# Changing a helical minibinder against a PAS/PAC sensor hybrid histidine kinase

The binder covered a surface formed by helices and neighbouring loops of the target, a PAS/PAC sensor hybrid histidine kinase from Pseudomonadota. Hydrophobic side chains lay across this surface, with mostly acidic ones around them. The starting design was an 81-residue minibinder that met it with two helices.

Target sequence: MVLVVEDEAIVRTLVVDQLRELGYHVLQAADGPEGVDILNSSQVINLLLTDIGLPGMNGRLVAQAGRTCRPDLPILFMTGYAETATQAAGFLEAGMGLITKPFEMEALAQRVRDTMTQAPLRAEAPSGPAKAPI

Starting binder: SNRIRELIKEMKRVIRRFLRKNRRKLEELIRRFEEEGGEGEEEFEEELKRFLRRVISNLMFIIAYFLRMIRRVRREEEEQQ

Predicted starting complex, target first:
């Protein structure tokens, strides 16, 4: 069961469609507070997939709330092209991953698997977003 | 092919709806700045930048999604002859 938090309805629909094509069951939330309400419930959540740049309560805060209730919750952040390295690098912990929009289904599948196994980000420094100066 | 034409038609419809919705959001942002007499220029500029970055990122996602679907259909049609 994957919880998707994305405020843009069209983007949310497309992300959910891709996840269901990969065989996942999906819950949706249109904003941070809705996502947090679901995370605080008794729902089984195996992965949080959240847009980092949500208006109001951003995805980092959603992830923090989820980890408070579910300390081992795998979290995958979706981010826009230009903001990825600056905003995300400082708070990725074990069991957290990052994927940059736009992404292909194969990349989504790989990042979801990697995040659910809590594999550290071991990408070679020159091959992906790394711990960049903020 | 008819499948590809339908995908292009749907992509246009989705993009038009996305742009219309976000144009309204932009107009609201500008109106709020206008209502405050144009004060808080630095805060307005930062908010506008964040808004535009999200719009561009989401539009790129929508376009990439549909282009991938079109490439998939074309590949399938070529395999079937």
């Amino acid at each position: 069961m994957v919880l998707v938090v994305e405020d843009e309805a069209i983007v949310r629909t497309l992300v959910v469609d891709q996840l269901r094509e990969l065989g996942y069951h999906v819950l949706q939330a249109a904003d941070g507070p809705e996502g947090v309400d679901i995370l605080n419930s008794s729902q089984v959540i195996n992965l949080l997939l959240t847009d980092i740049g949500l208006p109001g309560m951003n995805g980092r805060l959603v992830a923090q709330a989820g980890r408070t209730c579910r300390p081992d919750l795998p979290i995958l952040f979706m981010t826009g092209y230009a903001e990825t390295a600056t905003q995300a690098a400082g708070f990725l912990e074990a069991g957290m991953g990052l994927i940059t929009k736009p992404f292909e289904m194969e990349a989504l599948a790989q990042r979801v698997r990697d995040t659910m196994t809590q594999a550290p980000l071991r990408a070679e420094a020159p091959s992906g977003p790394a711990k960049a100066p903020i | 092919s008819n499948r590809i034409r339908e995908l292009i038609k749907e992509m246009k419809r989705v993009i038009r709806r996305f742009l219309r919705k976000n144009r309204r959001k932009l107009e609201e942002l500008i109106r709020r700045f206008e209502e405050e007499g144009g004060e808080g220029e630095e805060e307005f500029e930062e908010e506008l930048k964040r808004f535009l970055r999200r719009v561009i990122s989401n539009l790129m996602f929508i376009i990439a999604y549909f282009l991938r679907m079109i490439r998939r259909v074309r590949r399938e049609e070529e395999e079937q002859q």

All structures here were computed, and every change in binding reflects a model's assessment of the predicted interface, not a measurement. Each mutant was built on and compared with the template, meaning the best design up to that point.

## N22H + S57Y

Binder N22, in the first helix, grazed target E8, while S57, in the second, lay lightly against target G80, Y81 and K101. N22H + S57Y left the design a far weaker predicted binder, and was discarded.

The mutant could not be placed on the target with confidence. A tyrosine may have been too large for the space beside the target's loops, although the histidine could also have contributed.

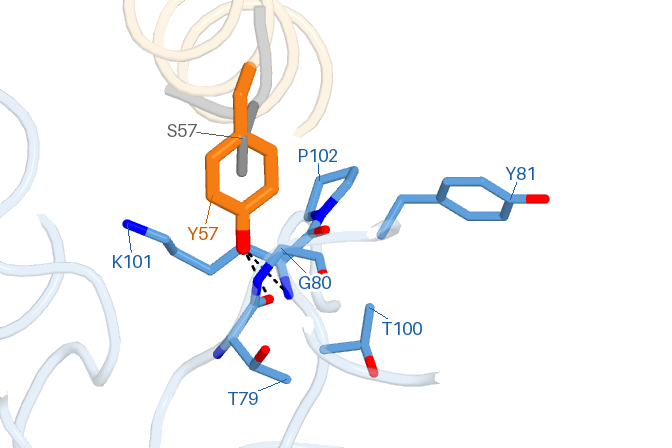
S57Y beside target G80, Y81 and K101, with the old side chain in gray, the new one in orange and target residues in blue. Only one of the repeated predictions is pictured each time, with dashes for its possible hydrogen bonds; the text goes by what most predictions agree on, which may be fewer bonds.

## F61S

Binder F61, in the second helix, packed against target V11, L14, V15, K101, P102 and F103. F61S, applied to the template, yielded a looser predicted binder and was not kept.

No reliable binding arrangement emerged. A small, polar serine cannot fill the space of a phenyl ring, so the change probably removed a hydrophobic anchor joining the target's helix to its loop.

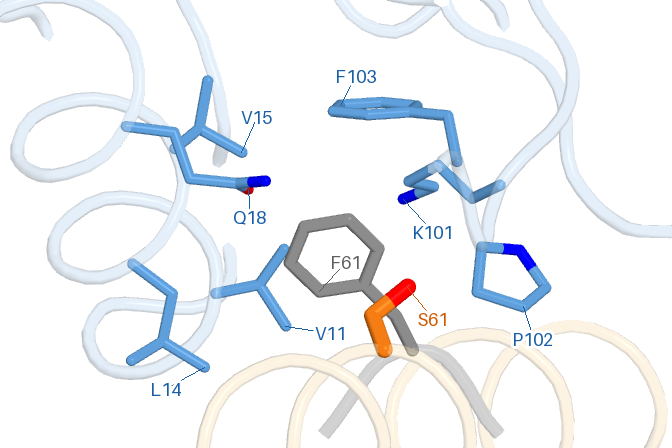
F61S among target V11, L14, V15, P102 and F103.

## R17D

Binder R17, in the first helix, rested against target I10. In the modelled complex, R17D was an affinity-neutral change, and the template stayed as it was.

The aspartate made no consistent contact with the target, and binder R54 now sat near the similarly charged target K101. Since both shortening the side chain and reversing its charge were tolerated, the arginine probably contributed little.

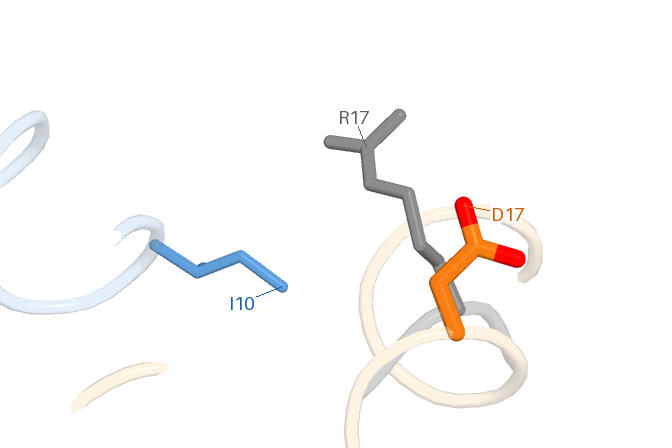
R17D near target I10.

## F18N + R68V

Binder F18 packed on target E8 from the first helix, and R68 on target E104 from the second. F18N + R68V was predicted to preserve affinity, and was not adopted.

The binder took up a different pose, however, with N18 hydrogen-bonding to target E104 and V68 packing on target E8. The two positions had exchanged partners, so the tie said little about how either change would fare in the original arrangement.

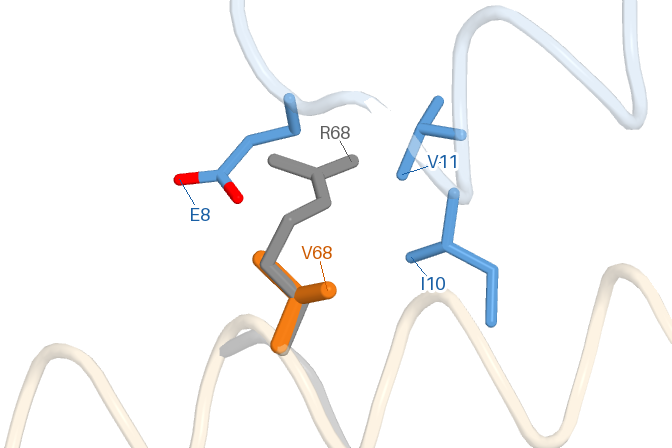
R68V near target E8, I10 and V11, with the old binder superposed on the new pose.

## V14N + R54W

Binder V14, in the first helix, packed on target I10. R54, in the second, formed salt bridges with target E6, D7 and D51, and both packed on target G53 and hydrogen-bonded to its backbone. The predicted interaction suffered with V14N + R54W, and the pair was dropped.

The model found no dependable pose. Tryptophan brings bulk but no positive charge to a cluster of carboxylates, which was a plausible cause, though its effect was not separated from that of the asparagine.

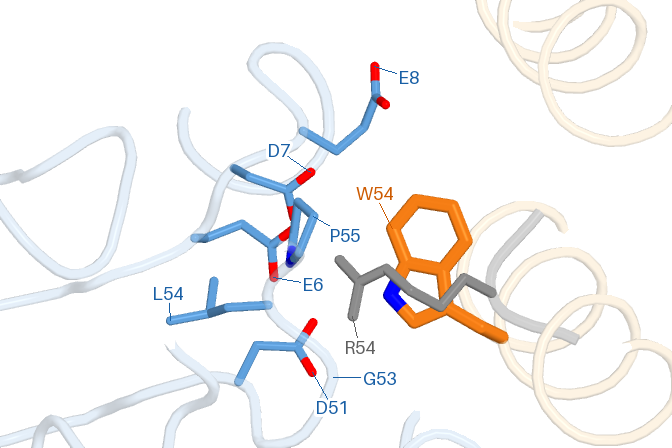
R54W beside target E6, D7, D51 and G53.

## R54F + R72K

Binder R54 reached into the acidic cluster of target E6, D7 and D51, while R72, much further along the second helix, formed a salt bridge with target E21. R54F + R72K left a far weaker binder in the prediction, and was rejected.

Again the placement was uncertain. Lysine retained the charge at position 72, whereas phenylalanine could supply neither salt bridges nor a side-chain hydrogen bond at 54. That made R54F the likelier cause, without clearing R72K.

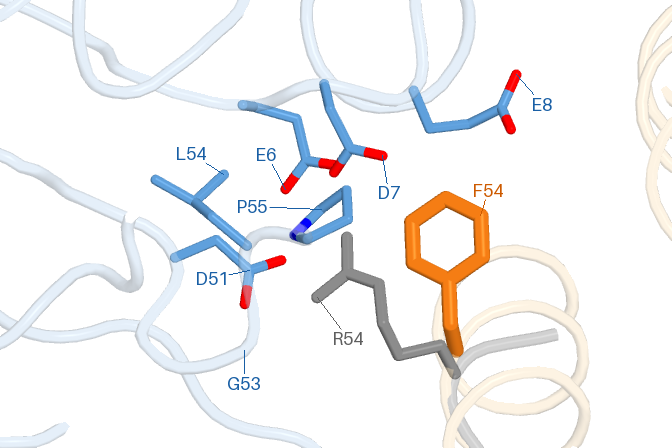
R54F near target E6, D7, D51 and G53, with the mutant superposed on the template's pose.

## N22Q

Binder N22 made only glancing contact with target E8. N22Q yielded a tighter predicted binder and became the template.

Q22 hydrogen-bonded to target E8, probably because one extra methylene brought its amide within reach. Other contacts shifted too: binder I62 gained packing on target L14, binder R54 lay close to the positive target K101, and binder F18 and A64 lost their packing on target E8 and P102, respectively. The gain may therefore have involved more than the new bond.

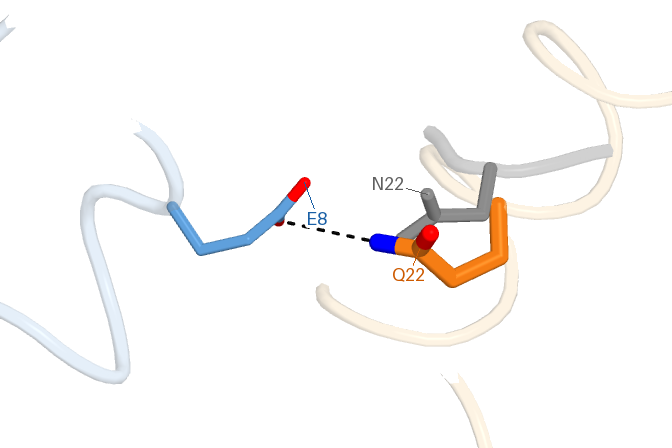
N22Q beside target E8.

## V14P + N58Q

Binder V14 lay on target I10, and N58, in the second helix, packed on target V11 and hydrogen-bonded to target K101. For the modelled complex, V14P + N58Q reduced affinity sharply, and the N22Q template stood.

No trustworthy pose was obtained. Proline lacks the backbone NH needed within a helix and may have distorted the first one, while glutamine may have been too long for the asparagine's site. Either could have accounted for the loss.

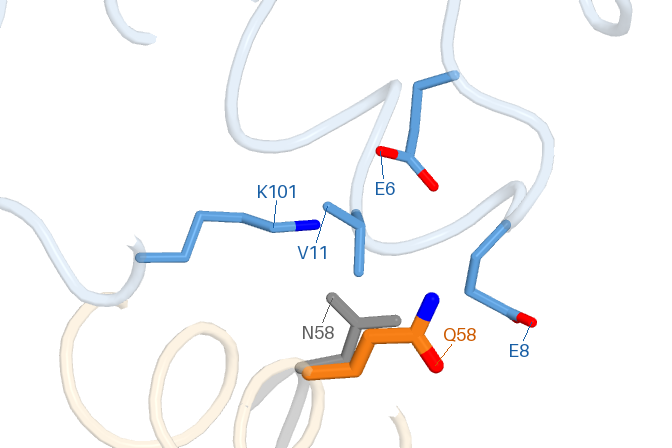
N58Q near target V11 and K101.

## R53N + R54K

In the template, binder R53 packed on target Y81. R54 bridged to target E6, D7 and D51 and bonded to the backbone of target G53, but also lay near target K101. R53N + R54K was predicted to enhance affinity, and both changes were carried forward.

N53 packed on target A82. K54 kept the bridges to target D7 and D51 and the backbone bond, while losing both the E6 bridge and the close approach to K101. Lysine may have satisfied the acidic cluster with less repulsion, though the asparagine's share of the gain was unknown.

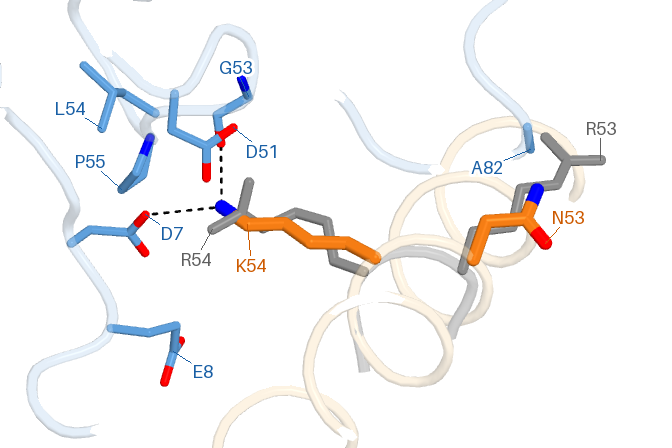
R53N and R54K with target D7, D51, G53 and A82.

## R17F + K21D

On the binder's first helix, R17 packed on target I10 and K21 formed a salt bridge with target E8. The predicted interaction was essentially unaffected by R17F + K21D, so the template was retained.

F17 still packed on target I10, while D21 put a negative charge close to target E8. Either the salt bridge had been worth little, as is common for exposed ones, or the phenylalanine made up for its loss.

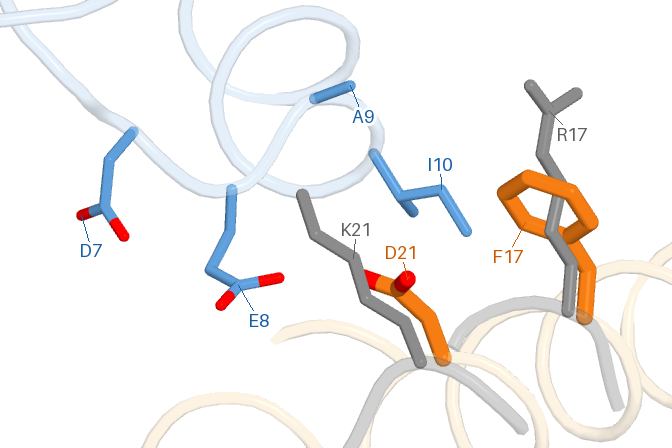
R17F and K21D near target E8 and I10.

## I62L

Binder I62, in the second helix, packed on target I10 and L14. I62L left the design a weaker predicted binder, and isoleucine was kept.

Leucine held on to target I10 but lost L14. The contacts of binder R17 with target I10, binder Y65 with target Q18 and binder R68 with target E21 also disappeared, although binder K54 gained a bridge to target E6 and binder S57 packed on target K101. As the two side chains are isomers, the position of the branch probably mattered to how the helix was seated.

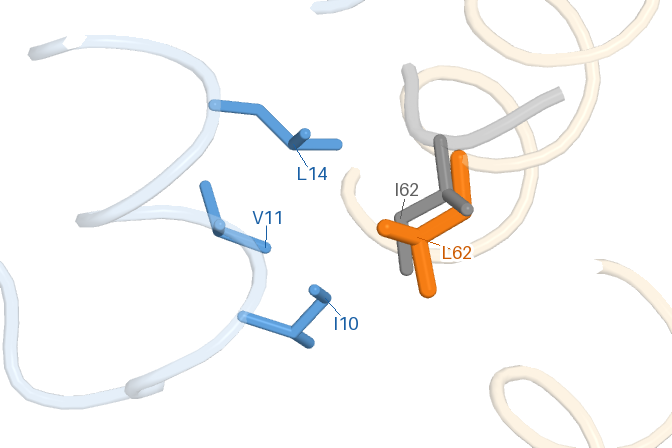
I62L against target I10, V11 and L14.

## K54T + R72W

Binder K54 bridged to target D7 and D51 and bonded to the backbone of target G53, while binder R72 paired with target E21. Applied to the template, K54T + R72W yielded a much looser predicted binder and was set aside.

Neither new residue kept a stable contact with the target. Binder S57 gained packing on target K101, and binder R17 came away from target I10. Losing salt bridges at both ends of the second helix's contact surface was the likely cause, and all three mutants lacking a positive charge at 54 had now fared worse.

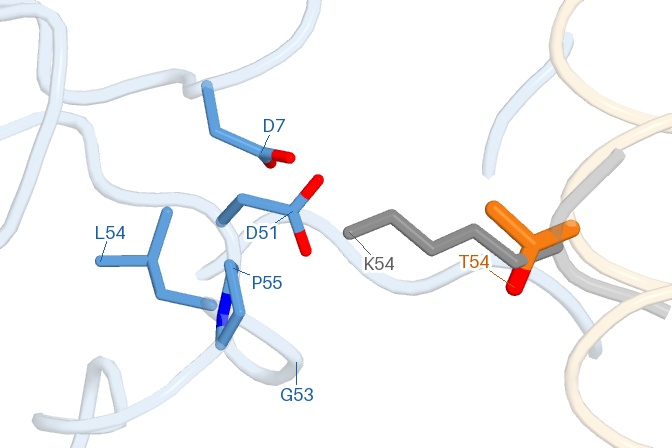
K54T near target D7, D51 and G53.

## R17E + M69K

Binder R17 packed on target I10, and M69, late in the second helix, only brushed target E21. In the computed complex, R17E + M69K enhanced affinity, and the pair joined the template.

E17 made only slight contact with target I10, whereas K69 formed a new salt bridge with target D17. Given the earlier tolerance at binder position 17, the lysine was the more plausible source of the gain, but it was not tested alone.

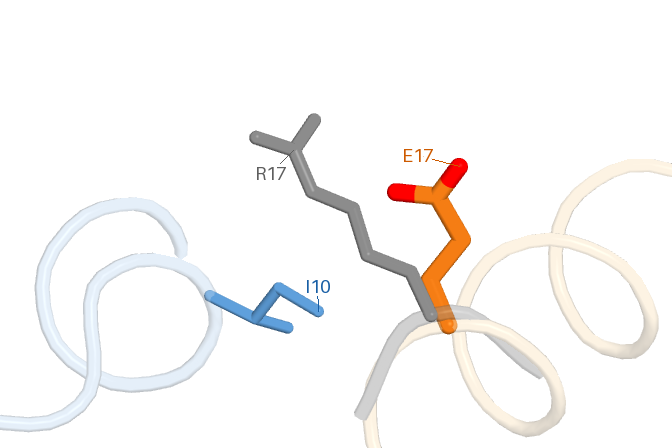
R17E near target I10.

## M60Y + F61E

Binder M60 packed on target P102, and its neighbour F61 on target V11, L14, V15, Q18, P102 and F103. M60Y + F61E was predicted to lower affinity greatly, and was discarded.

Y60 still packed on target P102. E61 touched only target F103, packing on it and hydrogen-bonding to its backbone. Binder S57 lost its bond to the backbone of target Y81 and packed on target K101, while binder K54 gained packing on target G53. In keeping with F61S, the probable cause was loss of the ring, here compounded by placing a charge on a hydrophobic patch.

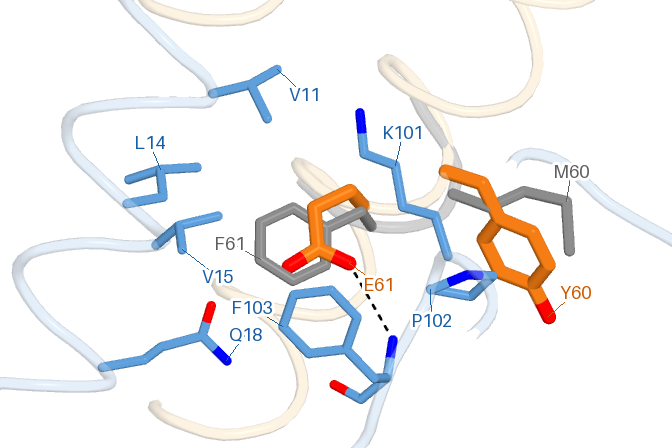
M60Y and F61E with target V11, L14, V15, P102 and F103.

## K21I + A64T

Binder K21 formed a salt bridge with target E8, and A64, in the second helix, lay at the fringe of target P102 and E104. The predicted interaction benefited from K21I + A64T, which became the template.

I21 only skimmed target E8 and I10, while T64 packed on target E104. The larger threonine may have closed a small gap, though neither change was isolated. Together with the K21D mutant, the result suggested that the salt bridge from position 21 was dispensable.

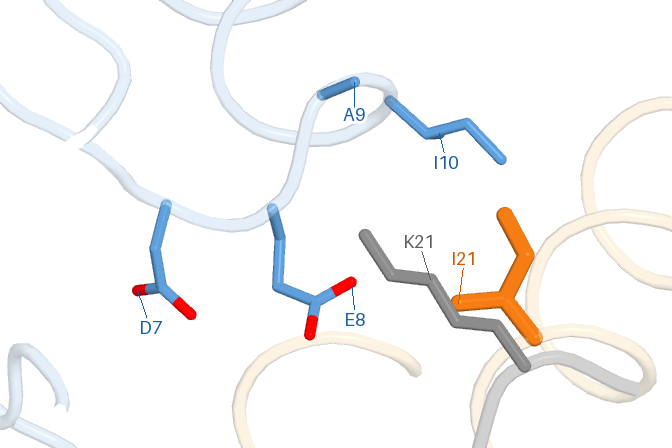
K21I near target E8 and I10.

## V14D

Binder V14 by now made only marginal contact with target I10. V14D left an about equally good predicted binder, and valine was retained.

D14 packed on target I10, and binder F18 and I62 gained contacts with target E8 and V11, respectively. The contacts did not explain why no gain followed. Tolerance of aspartate did suggest that R54W, more than the polar V14N, had caused that pair's loss.

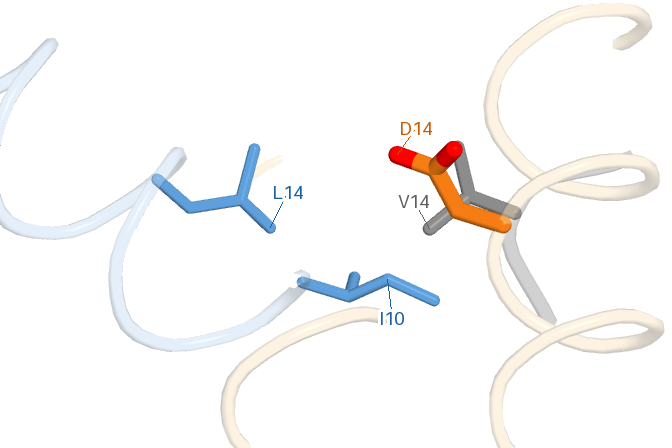
V14D near target I10 and L14.

## The best design and what the target wants

The best design carried R17E + K21I + N22Q + R53N + R54K + A64T + M69K. It was predicted to bind far better than the start, with a confidently modelled interface.

Final binder: SNRIRELIKEMKRVIREFLRIQRRKLEELIRRFEEEGGEGEEEFEEELKRFLNKVISNLMFIITYFLRKIRRVRREEEEQQ

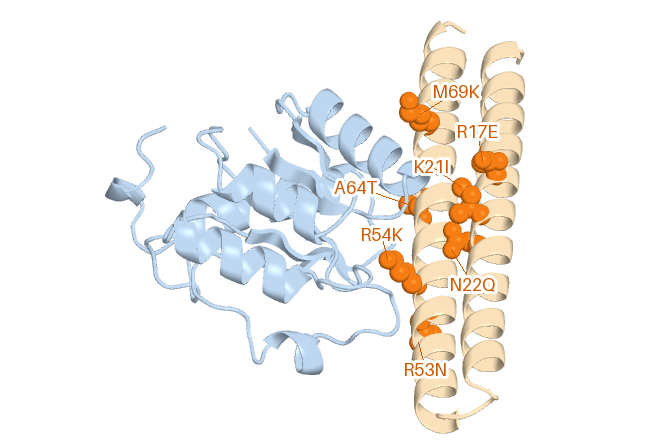
The final complex, with the target in pale blue, the binder in pale orange and side chains that differ from the start as orange spheres.

The predictions favored a hydrophobic centre on the binder's second helix. F61 covered target V11, L14, V15, P102 and F103, and both mutants with a polar or charged residue there fared worse. Beside it, isoleucine was preferred to leucine at 62, against target I10 and L14. Binder M60 packed on target P102, and binder Y65 packed on target L14 and Q18 while hydrogen-bonding to target D17.

Around that centre, the predictions favored positive side chains facing the target's acids. The clearest case was binder position 54, where the final lysine engaged target D7 and the backbone of G53. Further along, binder K69 paired with target D17, R68 with target E21 and E106, R71 with target E104, and R72 with target E21, though none of these bridges was tested on its own.

Modest polar residues filled out the best model: binder N53, S57, N58 and T64 lay against the target's loops. On the first helix, glutamine was favored at 22, where it joined binder K25 in engaging target E8, while positions 14, 17 and 21 tolerated quite different side chains.

The predictions argued against removing the ring at binder position 61, the positive charge at 54 or the isoleucine at 62. On evidence from paired changes only, they also counselled caution with a bulky residue at 57, a longer one at 58 and proline within the first helix.